Designing a minibinder against a Lysobacter tyrosine phosphatase

The surface that the binder covered on this Lysobacter tyrosine phosphatase comprised an exposed strand edge, an arginine-rich helix beside it and the neighbouring loops. The binder was a minibinder of 92 residues. Every structure and binding effect described here was predicted by computation, and none was measured.

Target sequence: MAIRELLASSGLPVDDLDTSAIEWWVADREGELAGVVGLERHGQAGLLRSLAVNDRIRGGGLGRRLVERIELHARAQGLSQLVLLTQTASDFFSRLGYERVERQTIPAAVRDSAQFRSICPASAACMRKYLSGFEGS

Starting binder sequence: QLPKFPGFDIFIFYEAEKNPKPIFMMLRRKKDGNTLERTFKRKKDGKFEELDRRYYLYDEENGEEVEVESADFDLSGFDPNEYLQEFMKQLQ

Structure prediction before any mutation:
Amino acid sequence: MAIRELLASSGLPVDDLDTSAIEWWVADREGELAGVVGLERHGQAGLLRSLAVNDRIRGGGLGRRLVERIELHARAQGLSQLVLLTQTASDFFSRLGYERVERQTIPAAVRDSAQFRSICPASAACMRKYLSGFEGS
Amino acid sequence: QLPKFPGFDIFIFYEAEKNPKPIFMMLRRKKDGNTLERTFKRKKDGKFEELDRRYYLYDEENGEEVEVESADFDLSGFDPNEYLQEFMKQLQ
Repeated sequence: MAIRELLASSGLPVDDLDTSAIEWWVADREGELAGVVGLERHGQAGLLRSLAVNDRIRGGGLGRRLVERIELHARAQGLSQLVLLTQTASDFFSRLGYERVERQTIPAAVRDSAQFRSICPASAACMRKYLSGFEGS
Repeated sequence: QLPKFPGFDIFIFYEAEKNPKPIFMMLRRKKDGNTLERTFKRKKDGKFEELDRRYYLYDEENGEEVEVESADFDLSGFDPNEYLQEFMKQLQ
């Protein structure tokens, strides 16, 4: 599947795709993979990961709509929050209502994930958004 | 293949599983610095209905799109359900 190729060309981790339980949402443009985002479920929290948009496909707002779709899915699954690690996109996620938090405030089930334990650098920002009726985004 | 609509970008969103089922569609059209964004949600009967329309201007000072109340766009000529039918043929 083209997901691995898009992640690799975007400089994102691909080594744990077969060993992590990831739910993938994709956006397709005219038969071509335009973007992807993944969700790992960890108890009542979700780990949002691997957001990538194909550079050859100009479509403002695609990243935002992918995150919106995964948030709607996470709410329907009963998850109370989404968590992510990012080195380069903290401004983007802040505009979507995510707040930077200290890693020790994240549920232990998420902190035990491969992303938190080894794959992402310790310097990556940890961000969280609660999935409640009062979030307003 | 899929029909081409000059000036339109059409995105179909779905969960990537063995039998993907499109659930959301986004159409974006740019004209003279304005962007029209139309979204469509798939109903229980399998047909798409329009969910919202938003208009944006590109803010060059901040490098981002800013939502505006309206802009002058021709909305004719696109049927999301016809597009879905052609998309599903490509998926088998």

At the start, the binder's first strand and the following loop paired with the target's strand through backbone hydrogen bonds. Binder Phe11 and Phe13 lay against target Leu62 and its neighbours, while binder Glu37 and Asp52 formed salt bridges with helix arginines. Each trial altered the binder and was compared with the baseline, the best design up to that point.

Trial 1 combined p.Lys4Asn, in an early loop, with p.Phe24Trp, in the second strand. The variant was expected to bind about as well as the baseline. Asn4 gave up a marginal contact with target Glu30, while the larger ring of Trp24 kept target Arg65 and Arg69 and also reached Leu72. Covering more of the helix brought no net benefit in this pair.

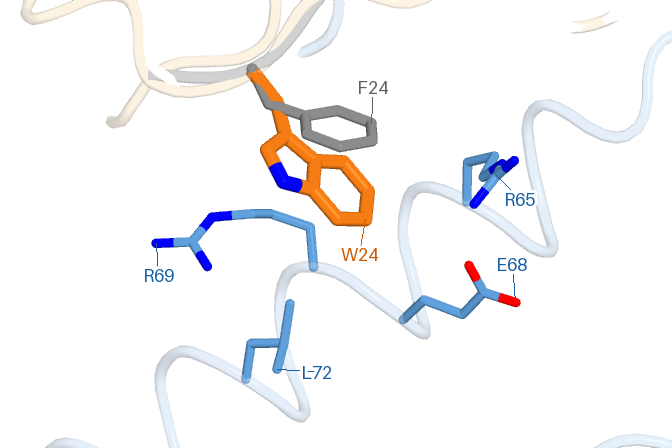
The p.Phe24Trp site near target Arg65, Arg69 and Leu72, with the old side chain gray, the new one orange and target residues blue. Each close-up shows one of several predicted models, with close polar atoms joined by dashes; the description keeps to bonds found in a majority of the models.

Trial 2 made p.Tyr14Phe and p.Glu15Asn in the first strand, and predicted binding stayed level. Phe14 kept the backbone hydrogen bond and packing with target Val26 and added contact with Asp28. Asn15 still lay against target Trp25, without placing a negative charge near Glu23. Neither the tyrosine hydroxyl nor that repulsion seemed decisive.

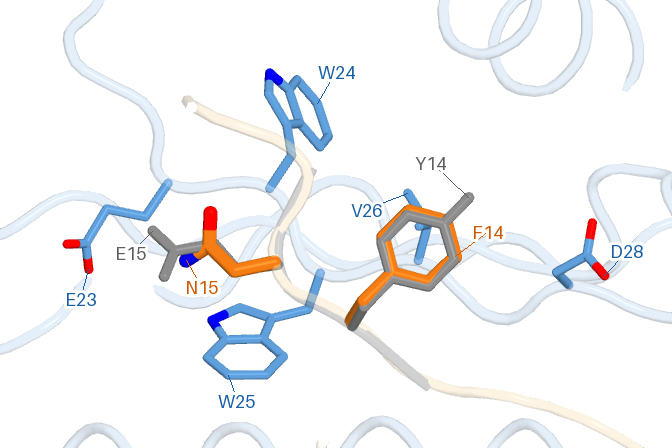
Substitutions p.Tyr14Phe and p.Glu15Asn beside target Glu23, Trp25, Val26 and Asp28.

In trial 3, p.Tyr14Ser and p.Phe24Leu gave a design expected to be neither a stronger nor a weaker binder. Ser14 lost side-chain contact with target Val26 but preserved the backbone bond. Leu24 touched only target Arg69, while binder Thr39 picked up Arg65. Both aromatic rings therefore appeared dispensable.

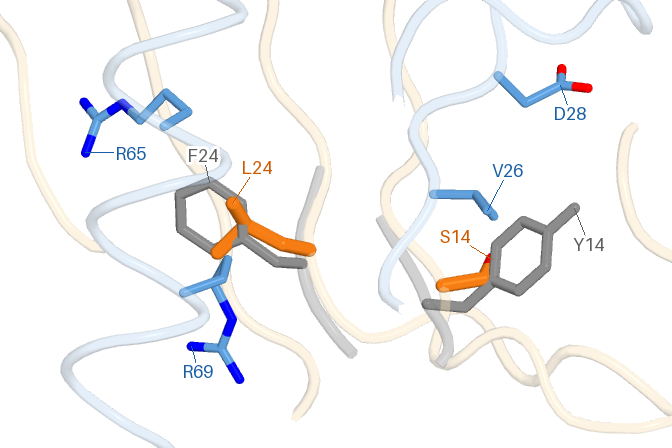
Substitutions p.Tyr14Ser and p.Phe24Leu with target Val26, Asp28, Arg65 and Arg69.

Trial 4 paired p.Glu15Gln with p.Arg28Glu, in the second strand. Expected binding was essentially unchanged. Gln15 stayed on target Trp25 and removed the like-charge pairing with Glu23. Glu28 ended the repulsion with target Arg64, but also lost the arginine's hydrogen bond to the Gly60 backbone and only grazed Gly61. These gains and losses may have cancelled.

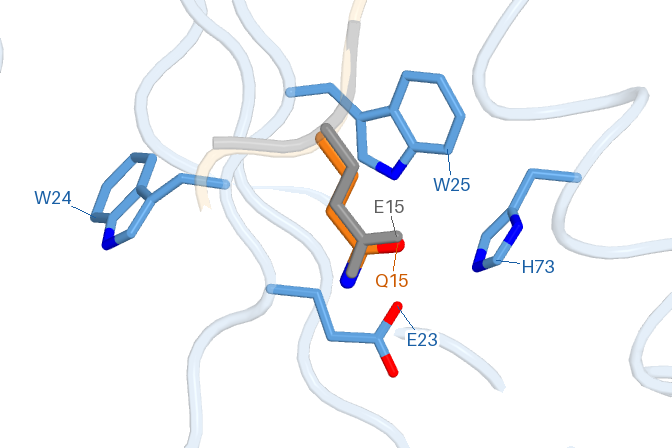
The p.Glu15Gln site with target Glu23, Trp24, Trp25 and His73.

Trial 5 introduced p.Ala16Lys in the loop after the first strand, with no clear change in predicted binding. Lysine retained the backbone bond to target Trp24 and the packing on Trp24 and Val26, and extended to Ile3. Its long aliphatic stem could plausibly cover the same nonpolar surface as alanine's methyl group.

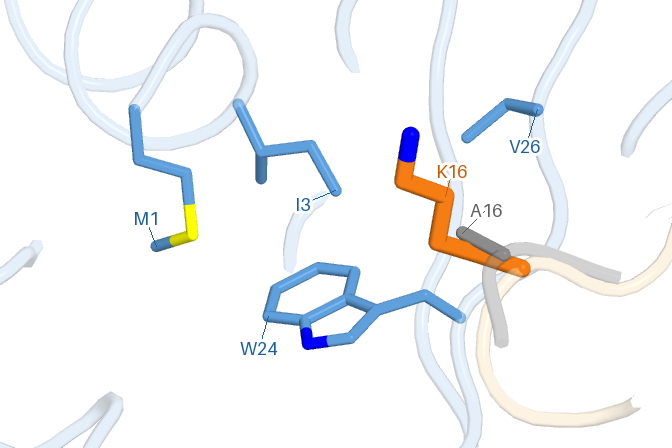
Substitution p.Ala16Lys among target Met1, Ile3, Trp24 and Val26.

With p.Ile10Val in the first strand, trial 6 was expected to match the baseline. Either side chain merely brushed target Asp28, Arg29 and Glu30. Valine, like isoleucine, branches at the beta carbon and suits a strand, which probably made the exchange easy to accommodate.

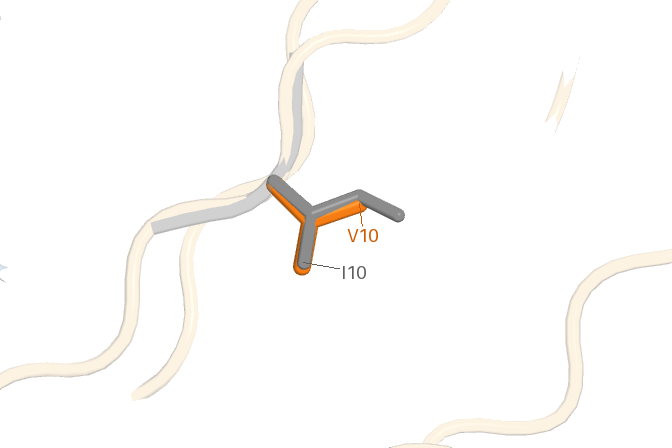
The p.Ile10Val site, with no target residue close enough to be drawn.

Trial 7 made p.Phe11Leu, also in the first strand, and the result was expected to be a weaker binder. Phenylalanine had spanned target Arg29, Ala34, Ile57 and Leu62, whereas leucine reached only Arg29 and Leu62. The salt bridges from binder Glu37 to target Arg64 and binder Asp52 to target Arg65 also disappeared. In this setting, the smaller side chain may have left the patch underfilled. The starting design remained the baseline.

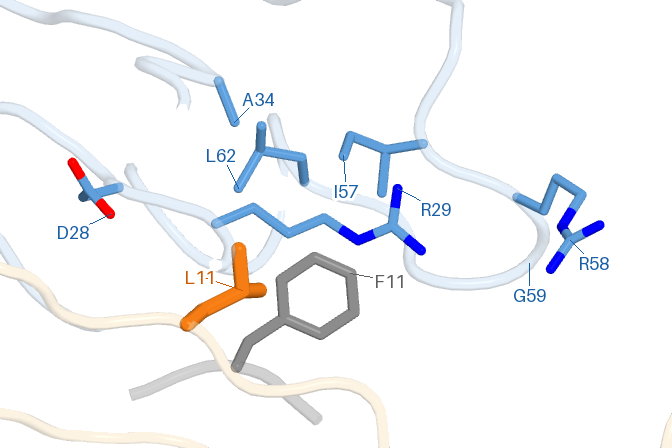
Substitution p.Phe11Leu facing target Arg29, Ala34, Ile57 and Leu62.

Trial 8 joined p.Ile23Pro in the second strand to p.Glu37Asp in the third. Predicted binding held steady. Pro23 lost only a slight contact with target Trp25. The shorter Asp37 kept the salt bridge to target Arg65 but no longer reached Arg64, suggesting that the latter link was not essential.

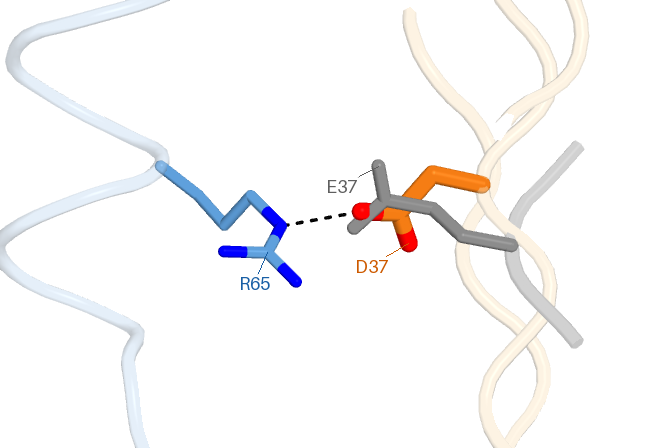
Substitution p.Glu37Asp near target Arg65, with the old binder laid onto the new pose.

Trial 9 tested p.Arg28Gln, which was expected to make a stronger binder. Glutamine kept the hydrogen bond to the target Gly60 backbone without bringing a positive charge near Arg64. Binder Ile10 also gained backbone hydrogen bonding with target Glu30, although the salt bridges from binder Glu37 to target Arg64 and binder Asp52 to target Arg65 were lost. A neutral donor may have suited this spot because arginine donated but was repelled, while the glutamate of trial 4 could not donate. This design became the baseline.

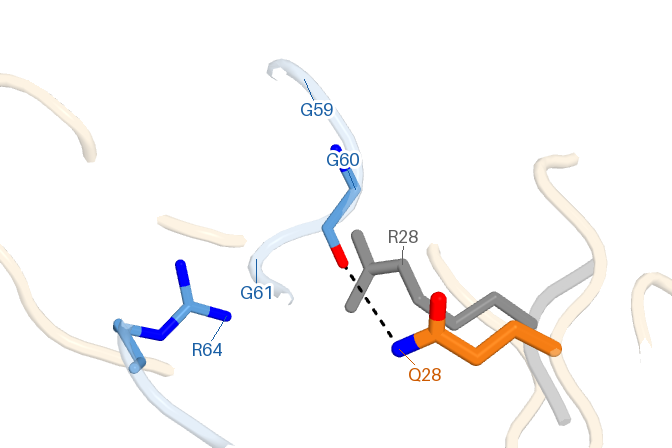
Substitution p.Arg28Gln beside target Gly59, Gly60, Gly61 and Arg64.

Trial 10 made p.Ile10Gly, and a far weaker binder was expected. The backbone bonding to target Glu30 vanished, Gly10 had no stable contact, and the binder adopted a different pose. Since valine had been tolerated, the likely problem was glycine's flexibility, which makes a strand harder to hold in shape.

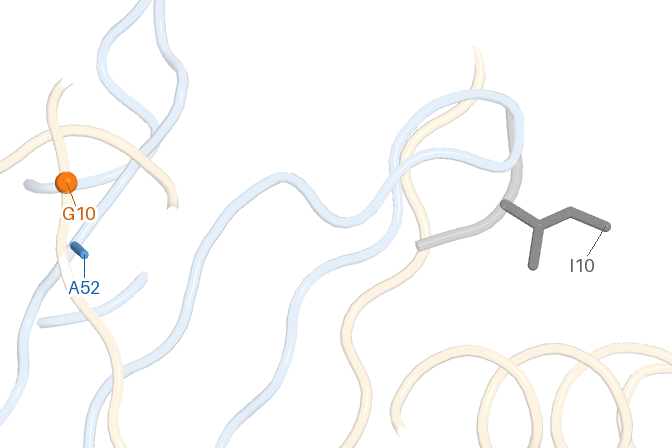
Substitution p.Ile10Gly with target Ala52, the old binder laid onto the new pose.

In trial 11, p.Phe11Tyr and the second-strand substitution p.Met26Phe produced what was expected to be a much weaker binder. Tyr11 touched the same target residues as phenylalanine, and Phe26 remained on target Arg65, but binder Ile10 lost its bonding to target Glu30. A hydroxyl in a largely nonpolar patch, or a rigid ring replacing flexible methionine, could have disturbed the strand pairing. The trial did not separate these possibilities.

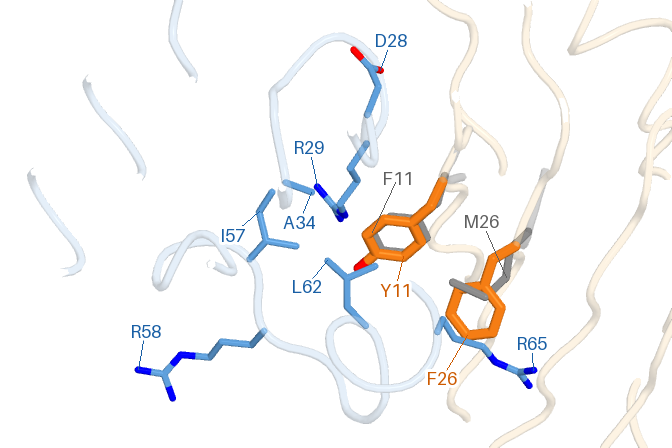
Substitutions p.Phe11Tyr and p.Met26Phe with target Arg29, Ala34, Ile57, Leu62 and Arg65.

Trial 12 combined p.Phe11Leu with p.Arg54Ile, in the fourth strand. Together they were expected to give a stronger binder. Leu11 again touched only target Arg29 and Leu62, but binder Met26 now reached target Ile57, and binder Gln28 packed against target Arg58 and bonded to its backbone. Ile54 made no lasting contact, yet removed a positive charge near target Arg65. Charge relief and repacking may have offset the smaller leucine. Because the baseline had changed since trial 7 and p.Arg54Ile was never tested alone, neither substitution could take sole credit. Both were carried forward, along with Gln28.

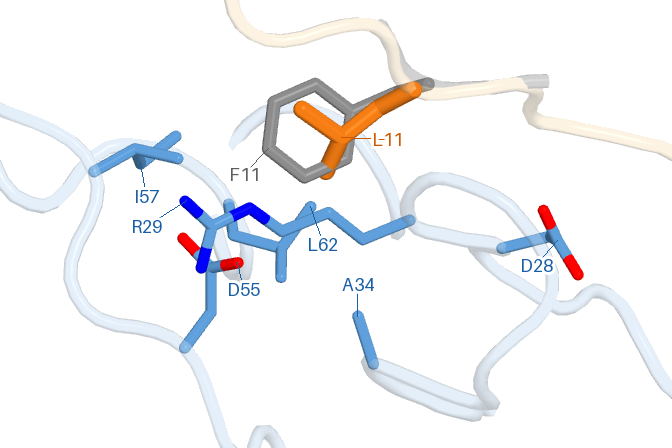
The p.Phe11Leu site with target Arg29, Ala34, Asp55, Ile57 and Leu62.

Trial 13 placed p.Gly33Lys in the third strand, giving a design expected to be a weaker binder. Glycine had lightly touched target Arg58, whereas lysine found no steady partner. Binder Leu11 lost target Leu62, and binder Met26 lost target Ile57. Glycine may have allowed a backbone shape or a close approach that lysine could not.

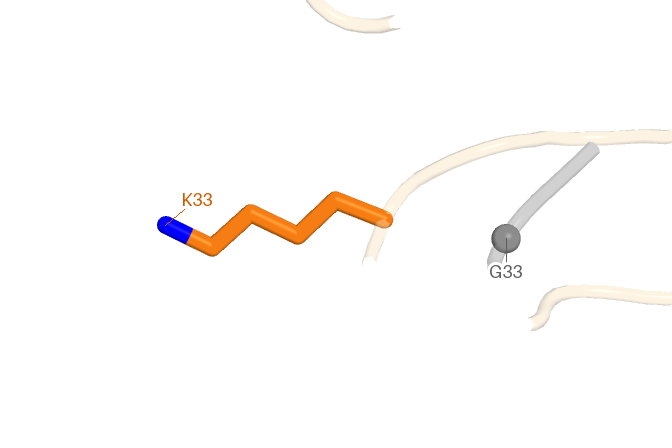
The p.Gly33Lys site, with the old binder laid onto the new pose and no target residue close enough to be drawn.

Trial 14 combined p.Ile12Leu in the first strand with p.Thr35Arg in the third. The variant was expected to be a far weaker binder. Leu12 preserved the backbone bond to target Asp28. Threonine had only skimmed target Arg65, but Arg35 put a positive charge near both Arg64 and Arg65, and binder Asp32 lost its bond to target Arg58. Repulsion was a possible contributor.

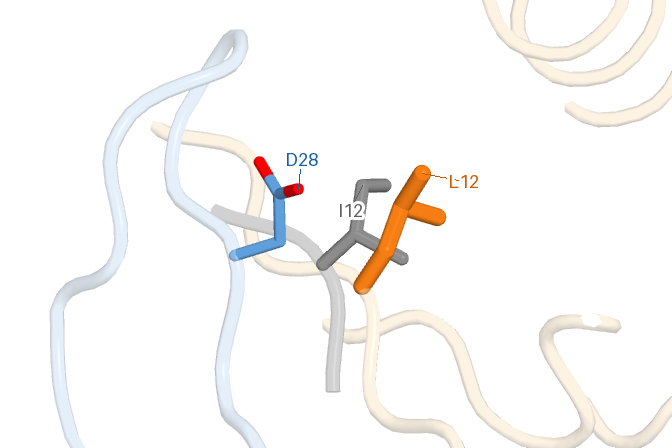
The p.Ile12Leu site beside target Asp28.

Trial 15 made p.Ile12Leu alone, and this too was expected to be a much weaker binder. The bond to target Asp28 persisted, but binder Met26 left target Ile57 and binder Gln28 left target Arg58. The residue's own contacts did not explain the drop, though losing beta branching may have unsettled the strand. This substitution sufficed for a large predicted loss, so trial 14 could not establish that Arg35 was harmful.

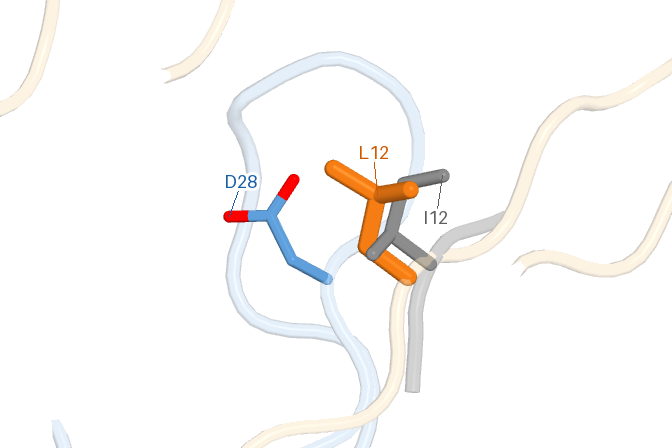
Substitution p.Ile12Leu on its own, next to target Asp28.

For p.Ala16Asp, in trial 16, the expectation was a far weaker binder. Aspartate kept the backbone bond to target Trp24 but no longer packed against it, and the contacts of binder Met26 with target Ile57 and binder Gln28 with target Arg58 were lost. Lysine had been tolerated on an earlier baseline, so the difficulty was probably a short, negative side chain beside a nonpolar surface, rather than added size.

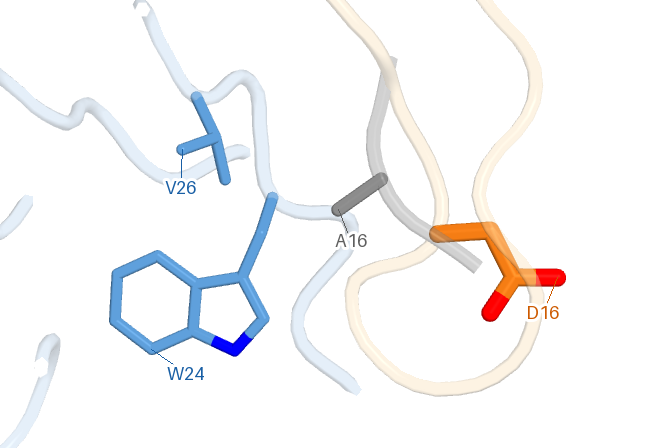
Substitution p.Ala16Asp beside target Trp24 and Val26.

Trial 17 made p.Glu37Pro, yielding a design expected to be a considerably weaker binder. Proline still touched target Arg65 but could not form the salt bridge. The pose shifted, and binder Leu11 and Phe13 both lost target Leu62. Aspartate had earlier preserved both the charge and a normal backbone, whereas proline removed the charge and probably distorted the strand.

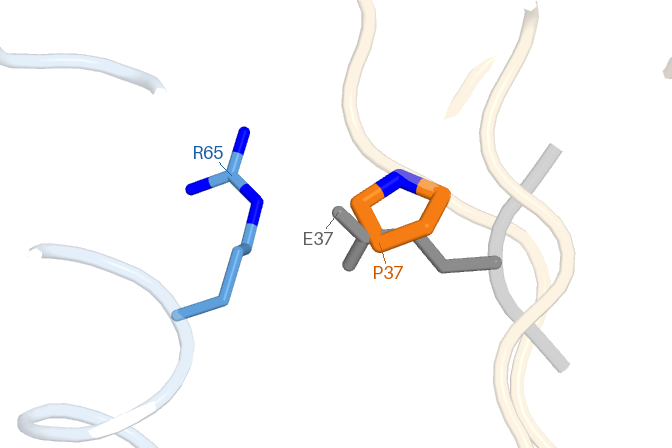
Substitution p.Glu37Pro next to target Arg65.

The best design overall came from trial 12 and carried p.Phe11Leu, p.Arg28Gln and p.Arg54Ile. It was expected to be a far stronger binder than the starting design, and its interface was predicted with confidence.

Final binder sequence: QLPKFPGFDILIFYEAEKNPKPIFMMLQRKKDGNTLERTFKRKKDGKFEELDRIYYLYDEENGEEVEVESADFDLSGFDPNEYLQEFMKQLQ

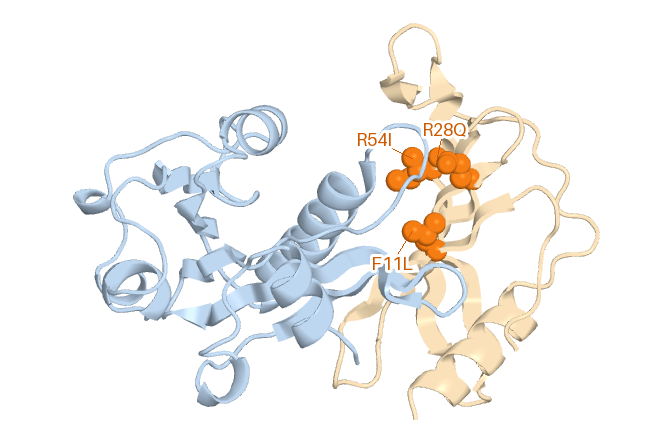
The final complex, with the target pale blue, the binder pale orange and side chains that differ from the start as orange spheres.

The predictions favored a binder whose positions 10, 12, 14 and 16 paired through the backbone with target Glu30, Asp28, Val26 and Trp24. They favored beta-branched residues at 10 and 12, and a side chain at 16 able to pack against target Trp24, while positions 14, 15 and 24 were permissive. Nonpolar Leu11, Phe13 and Met26 covered the patch around target Ile57, Leu62 and Leu66, although leucine at 11 was favored only alongside Gln28 and Ile54.

Near the target's arginines, the predictions favored a neutral hydrogen-bond donor at binder position 28, glycine at 33, an acid at 37 and, less certainly, an uncharged residue at 54. They argued against glycine at 10, leucine at 12, aspartate at 16, lysine at 33, proline at 37 and the combination of Tyr11 with Phe26.